Designing a nanobody against a DUF2442 domain-containing protein

The target is a DUF2442 domain-containing protein from Cyanobacteriota.

Target sequence: MLYKITKLTIEADHKLRIFYANESNIVVDFNPIIEKGGVLSKLAAPEFFAQVSIGESGRYIQWPEEIEFCADALWFESHPKDNKFQASNEELLTK

Starting nanobody, numbered sequentially along the chain: QGQLVESGGGLVQPGGSLRLSCADAGDTFSYASLAWYRQAPGKERELVARILLSGSIRYADFVKGRFTISRDNAKSTLYLQMNSLKPEDTAMYYCARARFGNYIVDYWGQGTRVTVSA

Folding the sequences together gives this model.
Amino acid sequence: MLYKITKLTIEADHKLRIFYANESNIVVDFNPIIEKGGVLSKLAAPEFFAQVSIGESGRYIQWPEEIEFCADALWFESHPKDNKFQASNEELLTK
Amino acid sequence: QGQLVESGGGLVQPGGSLRLSCADAGDTFSYASLAWYRQAPGKERELVARILLSGSIRYADFVKGRFTISRDNAKSTLYLQMNSLKPEDTAMYYCARARFGNYIVDYWGQGTRVTVSA
């Protein structure tokens, strides 16, 4: 099933509360993502972090500098048993 | 192994054209940012072109209008049309999928070789 985001609220310490159409919400801590470096380190600046918005049909969230996160992938961070693709080898892209 | 399969590489003369394809048999193709990367021997892997979840497209500076990335969701296939090829384009070309964050690749294809030489 496709997960759709309906609302975002910014919480302290680079955390984002994400509300879904299924009436649930999660909190995602972006500090580990910021620590990966590269373009993602821009999220550390509070004024940049605050520029987050919900993408078309609630299917992703986005920031400037082409930073995007899939709604399903954000859900799986809090619900790893729902993630059929959790065994992938992740690699940070610097560009 | 994985669901991303590249094809369309080969040997071509300078100034020639190739069209690379990347087929994804998985059910997450339309939920991902998709990209082409390349790696020449002894060099680091580098971005060639990217299509974001938003539909926005980014090309590396060296592309300079010579390449065009596209996706066909009905066929679950990513394309790279390469025109005006130069010897410095010689590399392994990889298809990449990023579901979590578009800067975090979660799967790489096996690659297809492109050789540009007289």

All structures and binding outcomes here are computed predictions, and none comes from an experiment.

1. In what direction, if any, would Leu53Ile and Phe100Leu move predicted binding? In the starting baseline, binder Leu53 in CDR2 touches target Tyr60 and Cys70, while Phe100 in CDR3 rests against target Ile33, Phe69, Ala73, Leu74 and Glu77. Result: Upward, and this mutant becomes the baseline. Ile53 keeps the same partners. Leu100 retains target Phe69, Ala73 and Glu77 but loses a backbone hydrogen bond to Cys70. Leucine seems adequate for this largely hydrophobic patch, though the contacts do not explain the gain.

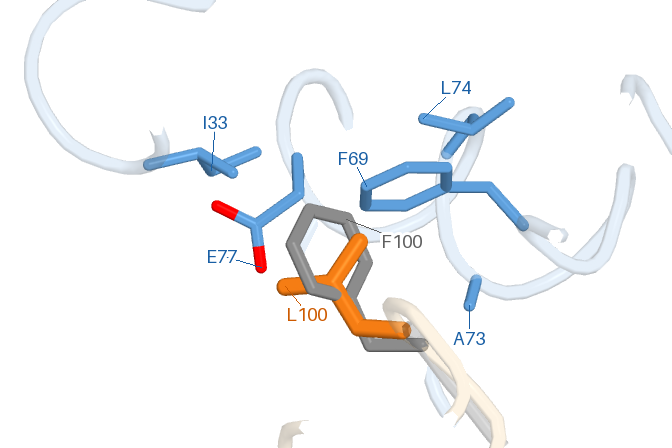
Phe100Leu, with the old side chain in gray, the new in orange, and target Ile33, Phe69, Ala73, Leu74 and Glu77 in blue. In every panel, a dashed line is a polar contact in that particular model; a bond that most other predictions lack is treated as absent in the text.

2. Assume Tyr31Ala, Arg99Lys and Asp106Ile are introduced. Binder Tyr31 in CDR1 touches target Leu2; in CDR3, Arg99 contacts target Cys70, Asp72 and Phe85, and Asp106 only grazes the surface. Is binding predicted to drop? Result: Yes, it is predicted to drop, so the baseline stands. Ala31 loses target Leu2, Ile106 meets target Ala87, and Lys99 trades its old contacts for salt bridges to target Glu77 and Glu90. These apparently cannot make up for the lost packing and backbone bonds.

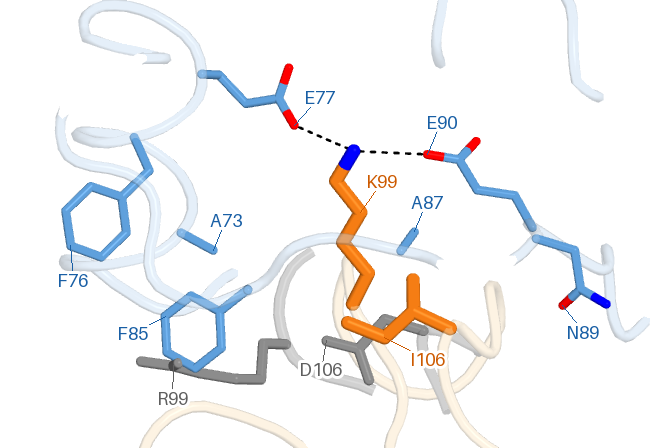
Arg99Lys and Asp106Ile near target Glu77, Phe85, Ala87 and Glu90.

3. Is complex formation predicted to be favoured or disfavoured by Leu100Val and Asp106Tyr? Binder Leu100 touches target Phe69, Ala73 and Glu77, while Asp106 makes little contact. Result: Neither; predicted formation is about the same, and the baseline is kept. Val100 settles against target Ile33, Leu40 and Phe69, and Tyr106 reaches target Glu90. The patch around binder position 100 seems to accept hydrophobic side chains of several sizes.

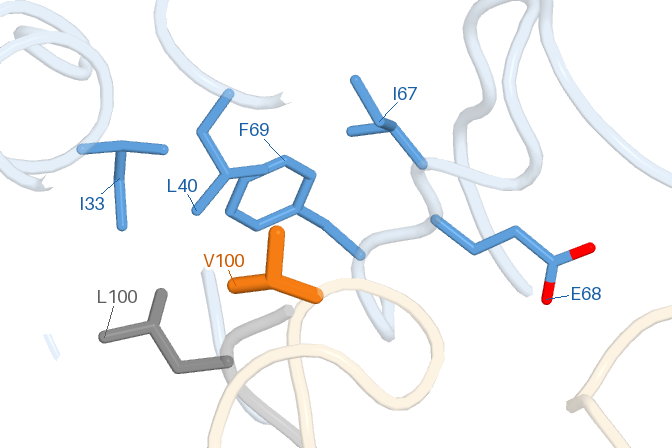
Leu100Val near target Ile33, Leu40 and Phe69, with the old binder laid onto the new pose.

4. Which way, if any, would Ser33Thr, Ser54Arg, Val105Leu and Tyr107Trp move predicted binding? Binder Ser33 in CDR1 skims target Glu68, to which Ser54 in CDR2 hydrogen-bonds. In CDR3, Val105 touches target Leu93 and Tyr107 touches target Ser88. Result: Sharply downward, and the baseline stays. Arg54 replaces the hydrogen bonds to target Glu68 with a salt bridge, Trp107 makes only glancing contact, and the other two change little. Serine's close fit may matter more than a complementary charge.

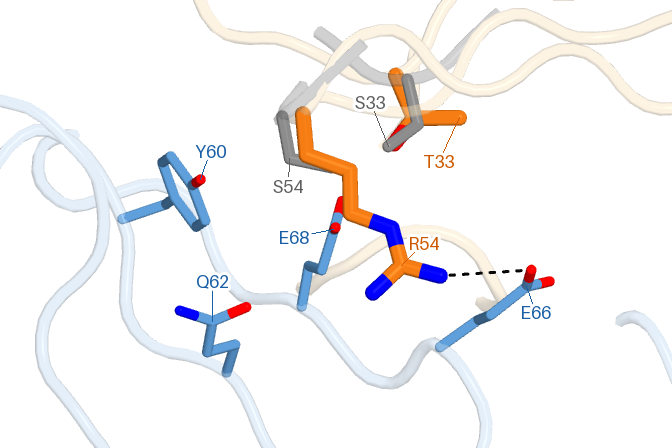
Ser54Arg and Ser33Thr beside target Tyr60, Gln62, Glu66 and Glu68.

5. Suppose the binder takes Tyr31Lys, Asn102Asp and Ile104Leu. Tyr31 touches target Leu2; in CDR3, Asn102 hydrogen-bonds to the backbone of target Glu66 and Glu68, and Ile104 lies against target Lys36 and Leu40. Is binding predicted to drop? Result: Yes, steeply, and the mutant is set aside. No reliable bound arrangement emerges. Asp102 would bring negative charge to an acidic stretch and remove a hydrogen-bond donor, a plausible but unisolated cause.

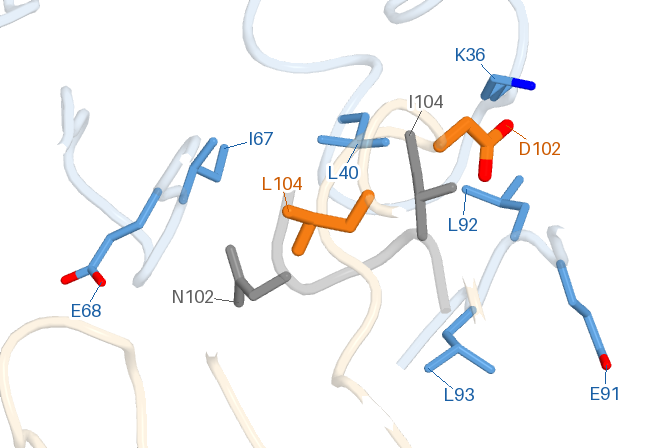
Ile104Leu and Asn102Asp laid onto the earlier pose, near target Lys36, Leu40, Ile67 and Glu68.

6. Do Tyr31Ser, Ile53Leu and Val105Tyr favour or disfavour the modelled complex? Binder Tyr31 touches target Leu2, Ile53 touches target Tyr60 and Cys70, and Val105 holds target Glu91 and Leu93. Result: They disfavour it, leaving the baseline in place. The binder shifts, and Leu53 adds packing against target Glu68 and Phe69. However, Ser31 hardly reaches the target, Tyr105 has no stable partner, and framework contacts with target Glu91 and Leu93 disappear. Any of these losses could contribute.

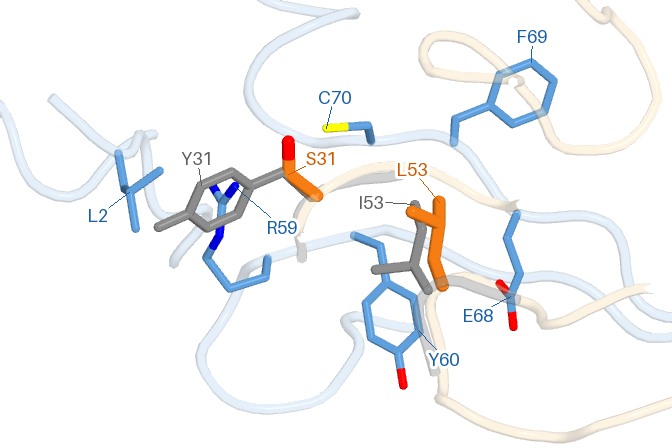
Ile53Leu and Tyr31Ser with target Leu2, Tyr60, Phe69 and Cys70.

7. In what direction, if any, would Ser54Tyr, Arg58Asn and Tyr103Lys move predicted binding? Binder Ser54 bonds to target Glu68, Arg58 in CDR2 forms a salt bridge with target Glu66, and Tyr103 in CDR3 covers target Val39, Leu40 and Ile67. Result: Far downward, so none is kept. The binder cannot be placed with confidence. Lysine probably suits that hydrophobic patch poorly, and the other substitutions may disrupt the pairing with the glutamates.

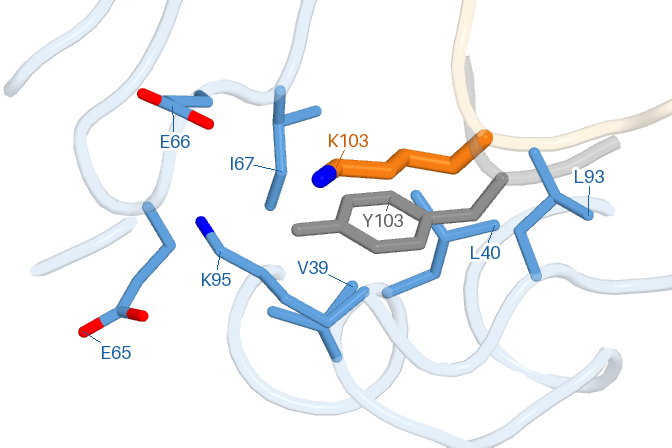
Tyr103Lys with target Val39, Leu40, Glu65 and Ile67.

8. Assume Arg50Ile and Tyr103Asn are introduced. Binder Arg50 in CDR2 pairs with target Glu66, and Tyr103, besides its packing, hydrogen-bonds to the backbone of target Glu65. Is binding predicted to drop? Result: Yes, greatly, and the baseline holds. Again there is no trustworthy model of the complex. Isoleucine cannot form a salt bridge, and asparagine is probably too small and polar to replace the ring.

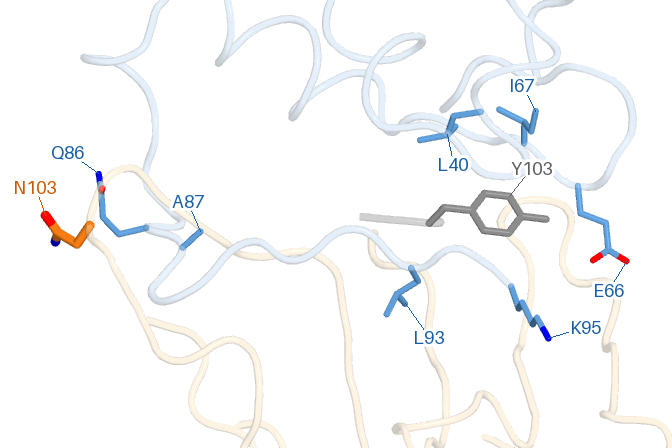
Tyr103Asn laid onto the earlier pose, near target Leu40, Glu66 and Ile67.

9. Is predicted complex formation favoured or disfavoured by Arg50Asn, Arg58His, Asn102Lys and Tyr107Ser? Both binder arginines pair with target Glu66, Asn102 bonds to the target backbone there, and Tyr107 touches target Ser88. Result: Strongly disfavoured, and the baseline is unchanged. The binder moves, and Lys102 forms a salt bridge with target Glu66, while the other new residues find no lasting contact. That bridge seems a poor exchange for the arginine pairings and backbone hydrogen bonds.

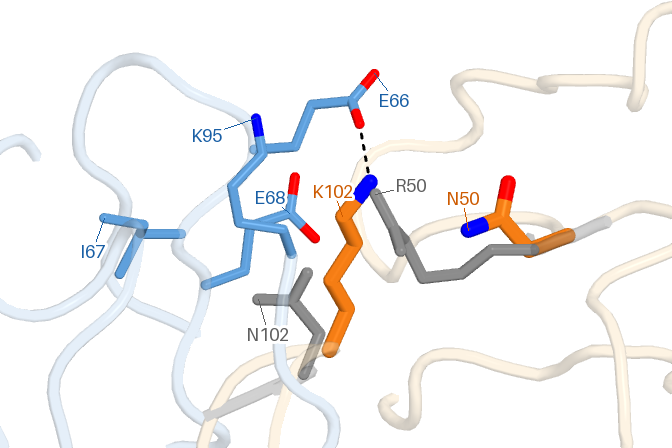
Asn102Lys and Arg50Asn beside target Glu66, Ile67, Glu68 and Lys95.

10. Which way, if any, would Arg99Ile, Gly101Leu, Val105Lys and Asp106His move predicted binding? In CDR3, binder Arg99, Gly101 and Val105 pair backbone to backbone with target Cys70, Glu68 and Glu91, respectively, while Asp106 is peripheral. Result: Steeply downward, and the mutant is discarded. With no dependable structure, the cause is uncertain. A leucine in place of glycine might crowd the loop where it meets the target strand.

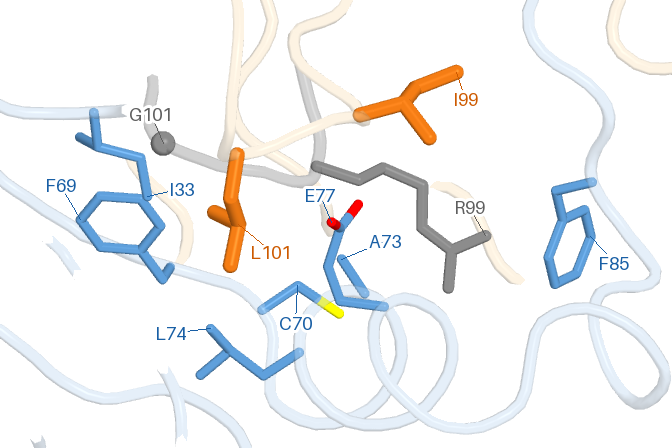
Arg99Ile and Gly101Leu laid onto the earlier pose, near target Phe69, Cys70, Ala73 and Phe85.

11. Suppose Ser54Asn and Asp106Val are made. Binder Ser54 touches target Tyr60 and bonds to Glu68, while Asp106 brushes target Ala87. Is binding predicted to drop? Result: Yes, by a wide margin, so the baseline remains. Asn54 keeps the hydrogen bonds, and Val106 meets target Ala87 and Glu90. Binder Arg99 gains salt bridges but loses its backbone bond to target Cys70. These changes do not readily explain so large a fall.

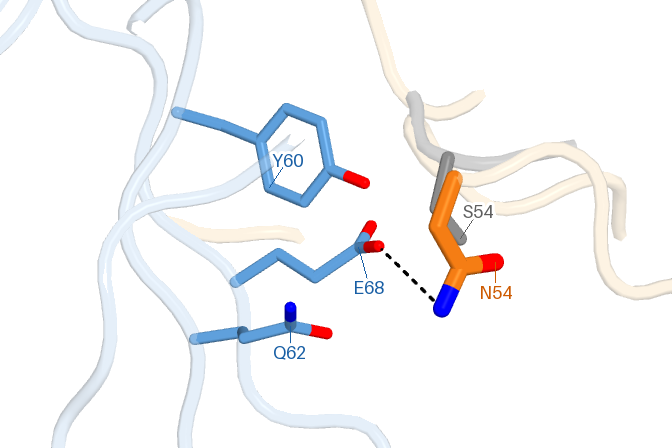
Ser54Asn with target Tyr60, Gln62 and Glu68.

12. Is the modelled complex favoured or disfavoured by Arg99Tyr, Ile104Leu and Val105Tyr? Binder Arg99 contacts target Cys70, Asp72 and Phe85; Ile104 touches target Lys36 and Leu40; Val105 holds target Glu91 and Leu93. Result: Favoured, and all three enter the baseline. In a shifted pose, Tyr99 lies against target Cys70, Ala73 and Phe85, Leu104 keeps its partners, and Leu100 gains a backbone bond to target Cys70. Tyr105 has no stable contact, and the framework releases target Glu91 and Leu93. Aromatic packing at binder position 99 may outweigh these losses, though its effect is not isolated.

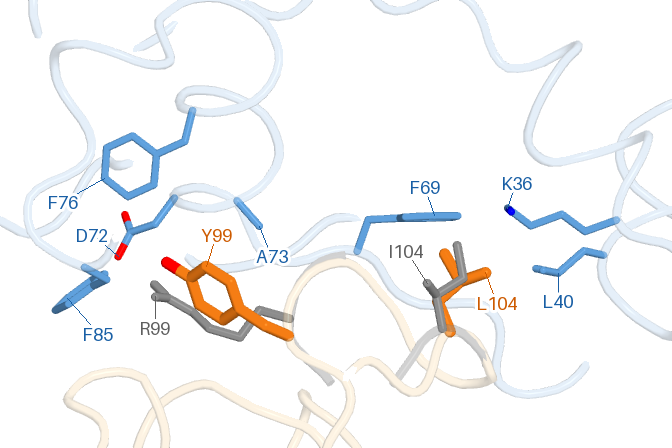
Arg99Tyr and Ile104Leu near target Lys36, Leu40, Ala73 and Phe85.

13. In what direction, if any, would Tyr31Ser and Ile53Leu move predicted binding now? Binder Tyr31 touches target Leu2 and Phe85, and Ile53 touches target Tyr60 and Glu68 through Cys70. Result: Far downward, and neither is adopted. Leu53 keeps the same contacts, but Ser31 loses both partners, and binder Tyr99 also leaves target Phe85. The missing ring at position 31 is the likelier cause, perhaps because it supports an aromatic cluster.

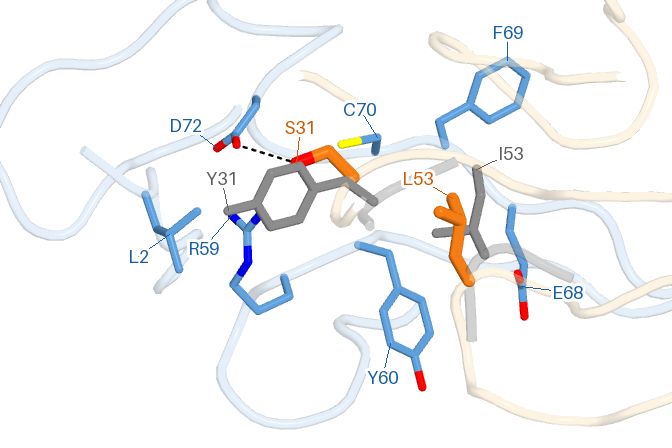
Ile53Leu and Tyr31Ser with target Leu2, Arg59, Tyr60 and Cys70.

14. Assume Ala32Ser, Leu52Val, Ile53Leu and Asn102Ser are introduced. Binder Ala32 in CDR1 has no regular partner, Leu52 in CDR2 and Asn102 both contact target Glu66 and Glu68, and Ile53 spans target Tyr60 and Glu68 through Cys70. Is binding predicted to drop? Result: No, it is predicted to rise, making this the baseline. Ser32 stays uninvolved, Val52 keeps its partners, and Leu53 rests on target Tyr60 and Cys70. Ser102 bonds to the backbone of target Glu66 and Glu68. Binder Leu100 regains target Glu77, while Arg50 loses its salt bridge. Smaller side chains at 52 and 102 may sit more comfortably along the strand.

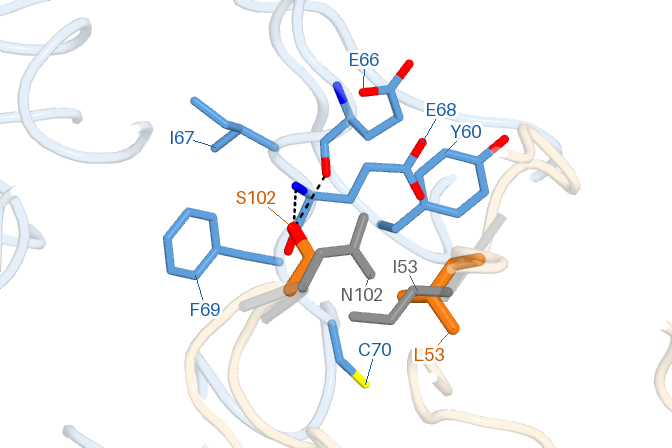
Ile53Leu and Asn102Ser beside target Tyr60, Glu66, Glu68 and Cys70.

15. Is predicted complex formation favoured or disfavoured by Val52Leu, Tyr99Gly and Ser102Asn? Binder Val52 and Ser102 contact target Glu66 and Glu68, and Tyr99 covers target Cys70, Ala73 and Phe85. Result: Heavily disfavoured, so the baseline stands. Asn102 preserves the hydrogen bonds and Leu52 still touches target Glu66, but Gly99 only grazes target Ala73. Since Leu52 and Asn102 both served in earlier baselines, removing the ring probably does most of the harm.

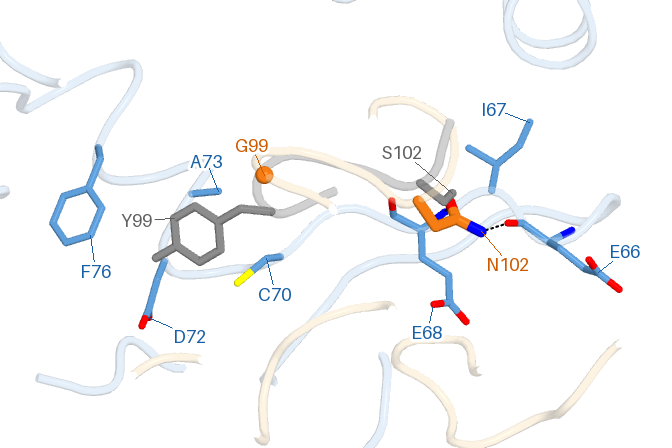
Ser102Asn and Tyr99Gly with target Glu66, Glu68, Cys70 and Ala73.

16. Which way, if any, would Tyr31Gln, Leu53Ile, Ser54Lys and Tyr103His move predicted binding? Binder Tyr31 touches target Leu2 and Phe85, Leu53 and Ser54 engage target Tyr60 and Glu68, and Tyr103 covers target Val39, Leu40 and Ile67. Result: Sharply downward, and the baseline is retained. Ile53 changes little, but Gln31 loses the ring's packing, Lys54 hydrogen-bonds to target Gln62 instead of Glu68, and His103 misses target Ile67. Binder Thr28 and Tyr99 also release target Phe85. Several losses probably add up.

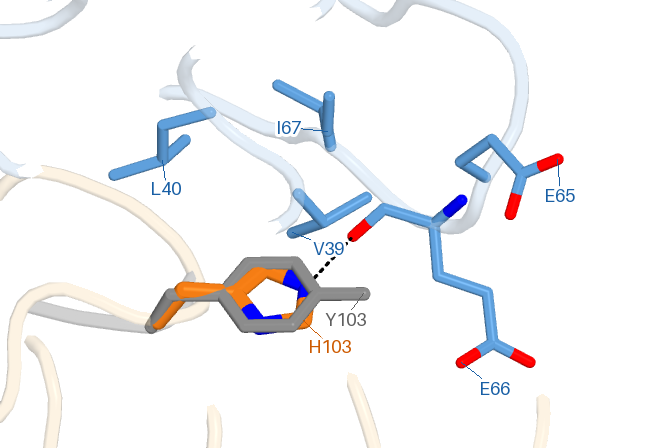
Tyr103His with target Val39, Leu40, Glu65, Glu66 and Ile67.

The best design overall is mutant 14, predicted to bind far better than the start. It carries Ala32Ser, Leu52Val, Arg99Tyr, Phe100Leu, Asn102Ser, Ile104Leu and Val105Tyr, with position 53 back at leucine.

Final sequence: QGQLVESGGGLVQPGGSLRLSCADAGDTFSYSSLAWYRQAPGKERELVARIVLSGSIRYADFVKGRFTISRDNAKSTLYLQMNSLKPEDTAMYYCARAYLGSYLYDYWGQGTRVTVSA

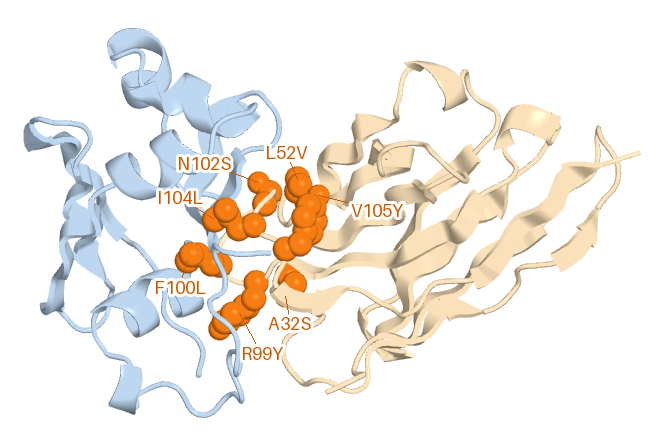
The final complex, with the target in pale blue, the binder in pale orange and side chains that differ from the start as orange spheres.

What does this target want from a binder? Every mutant combines substitutions, so preferences at single positions are inferences. The predictions favour hydrogen bonds along target Glu66 to Cys70, made by small, neutral binder residues (serine at 54, serine or asparagine at 102) and by the backbone at 53 and 100. Binder Arg58 adds salt bridges to target Glu65 and Glu66.

Around that strand, the predictions favour aromatic and aliphatic packing: binder Tyr31 and Tyr99 against target Phe85, Tyr103 over target Val39, Leu40 and Ile67, and Leu100 against target Phe69 and Ala73. Leucine or isoleucine serves at binder positions 53 and 104, and contacts with target Glu91 and Leu93 appear dispensable. The predictions argue against removing those three tyrosine rings, enlarging Ser54 or Gly101, or placing a charge at 54, 102 or 103, even where a new salt bridge looks attractive.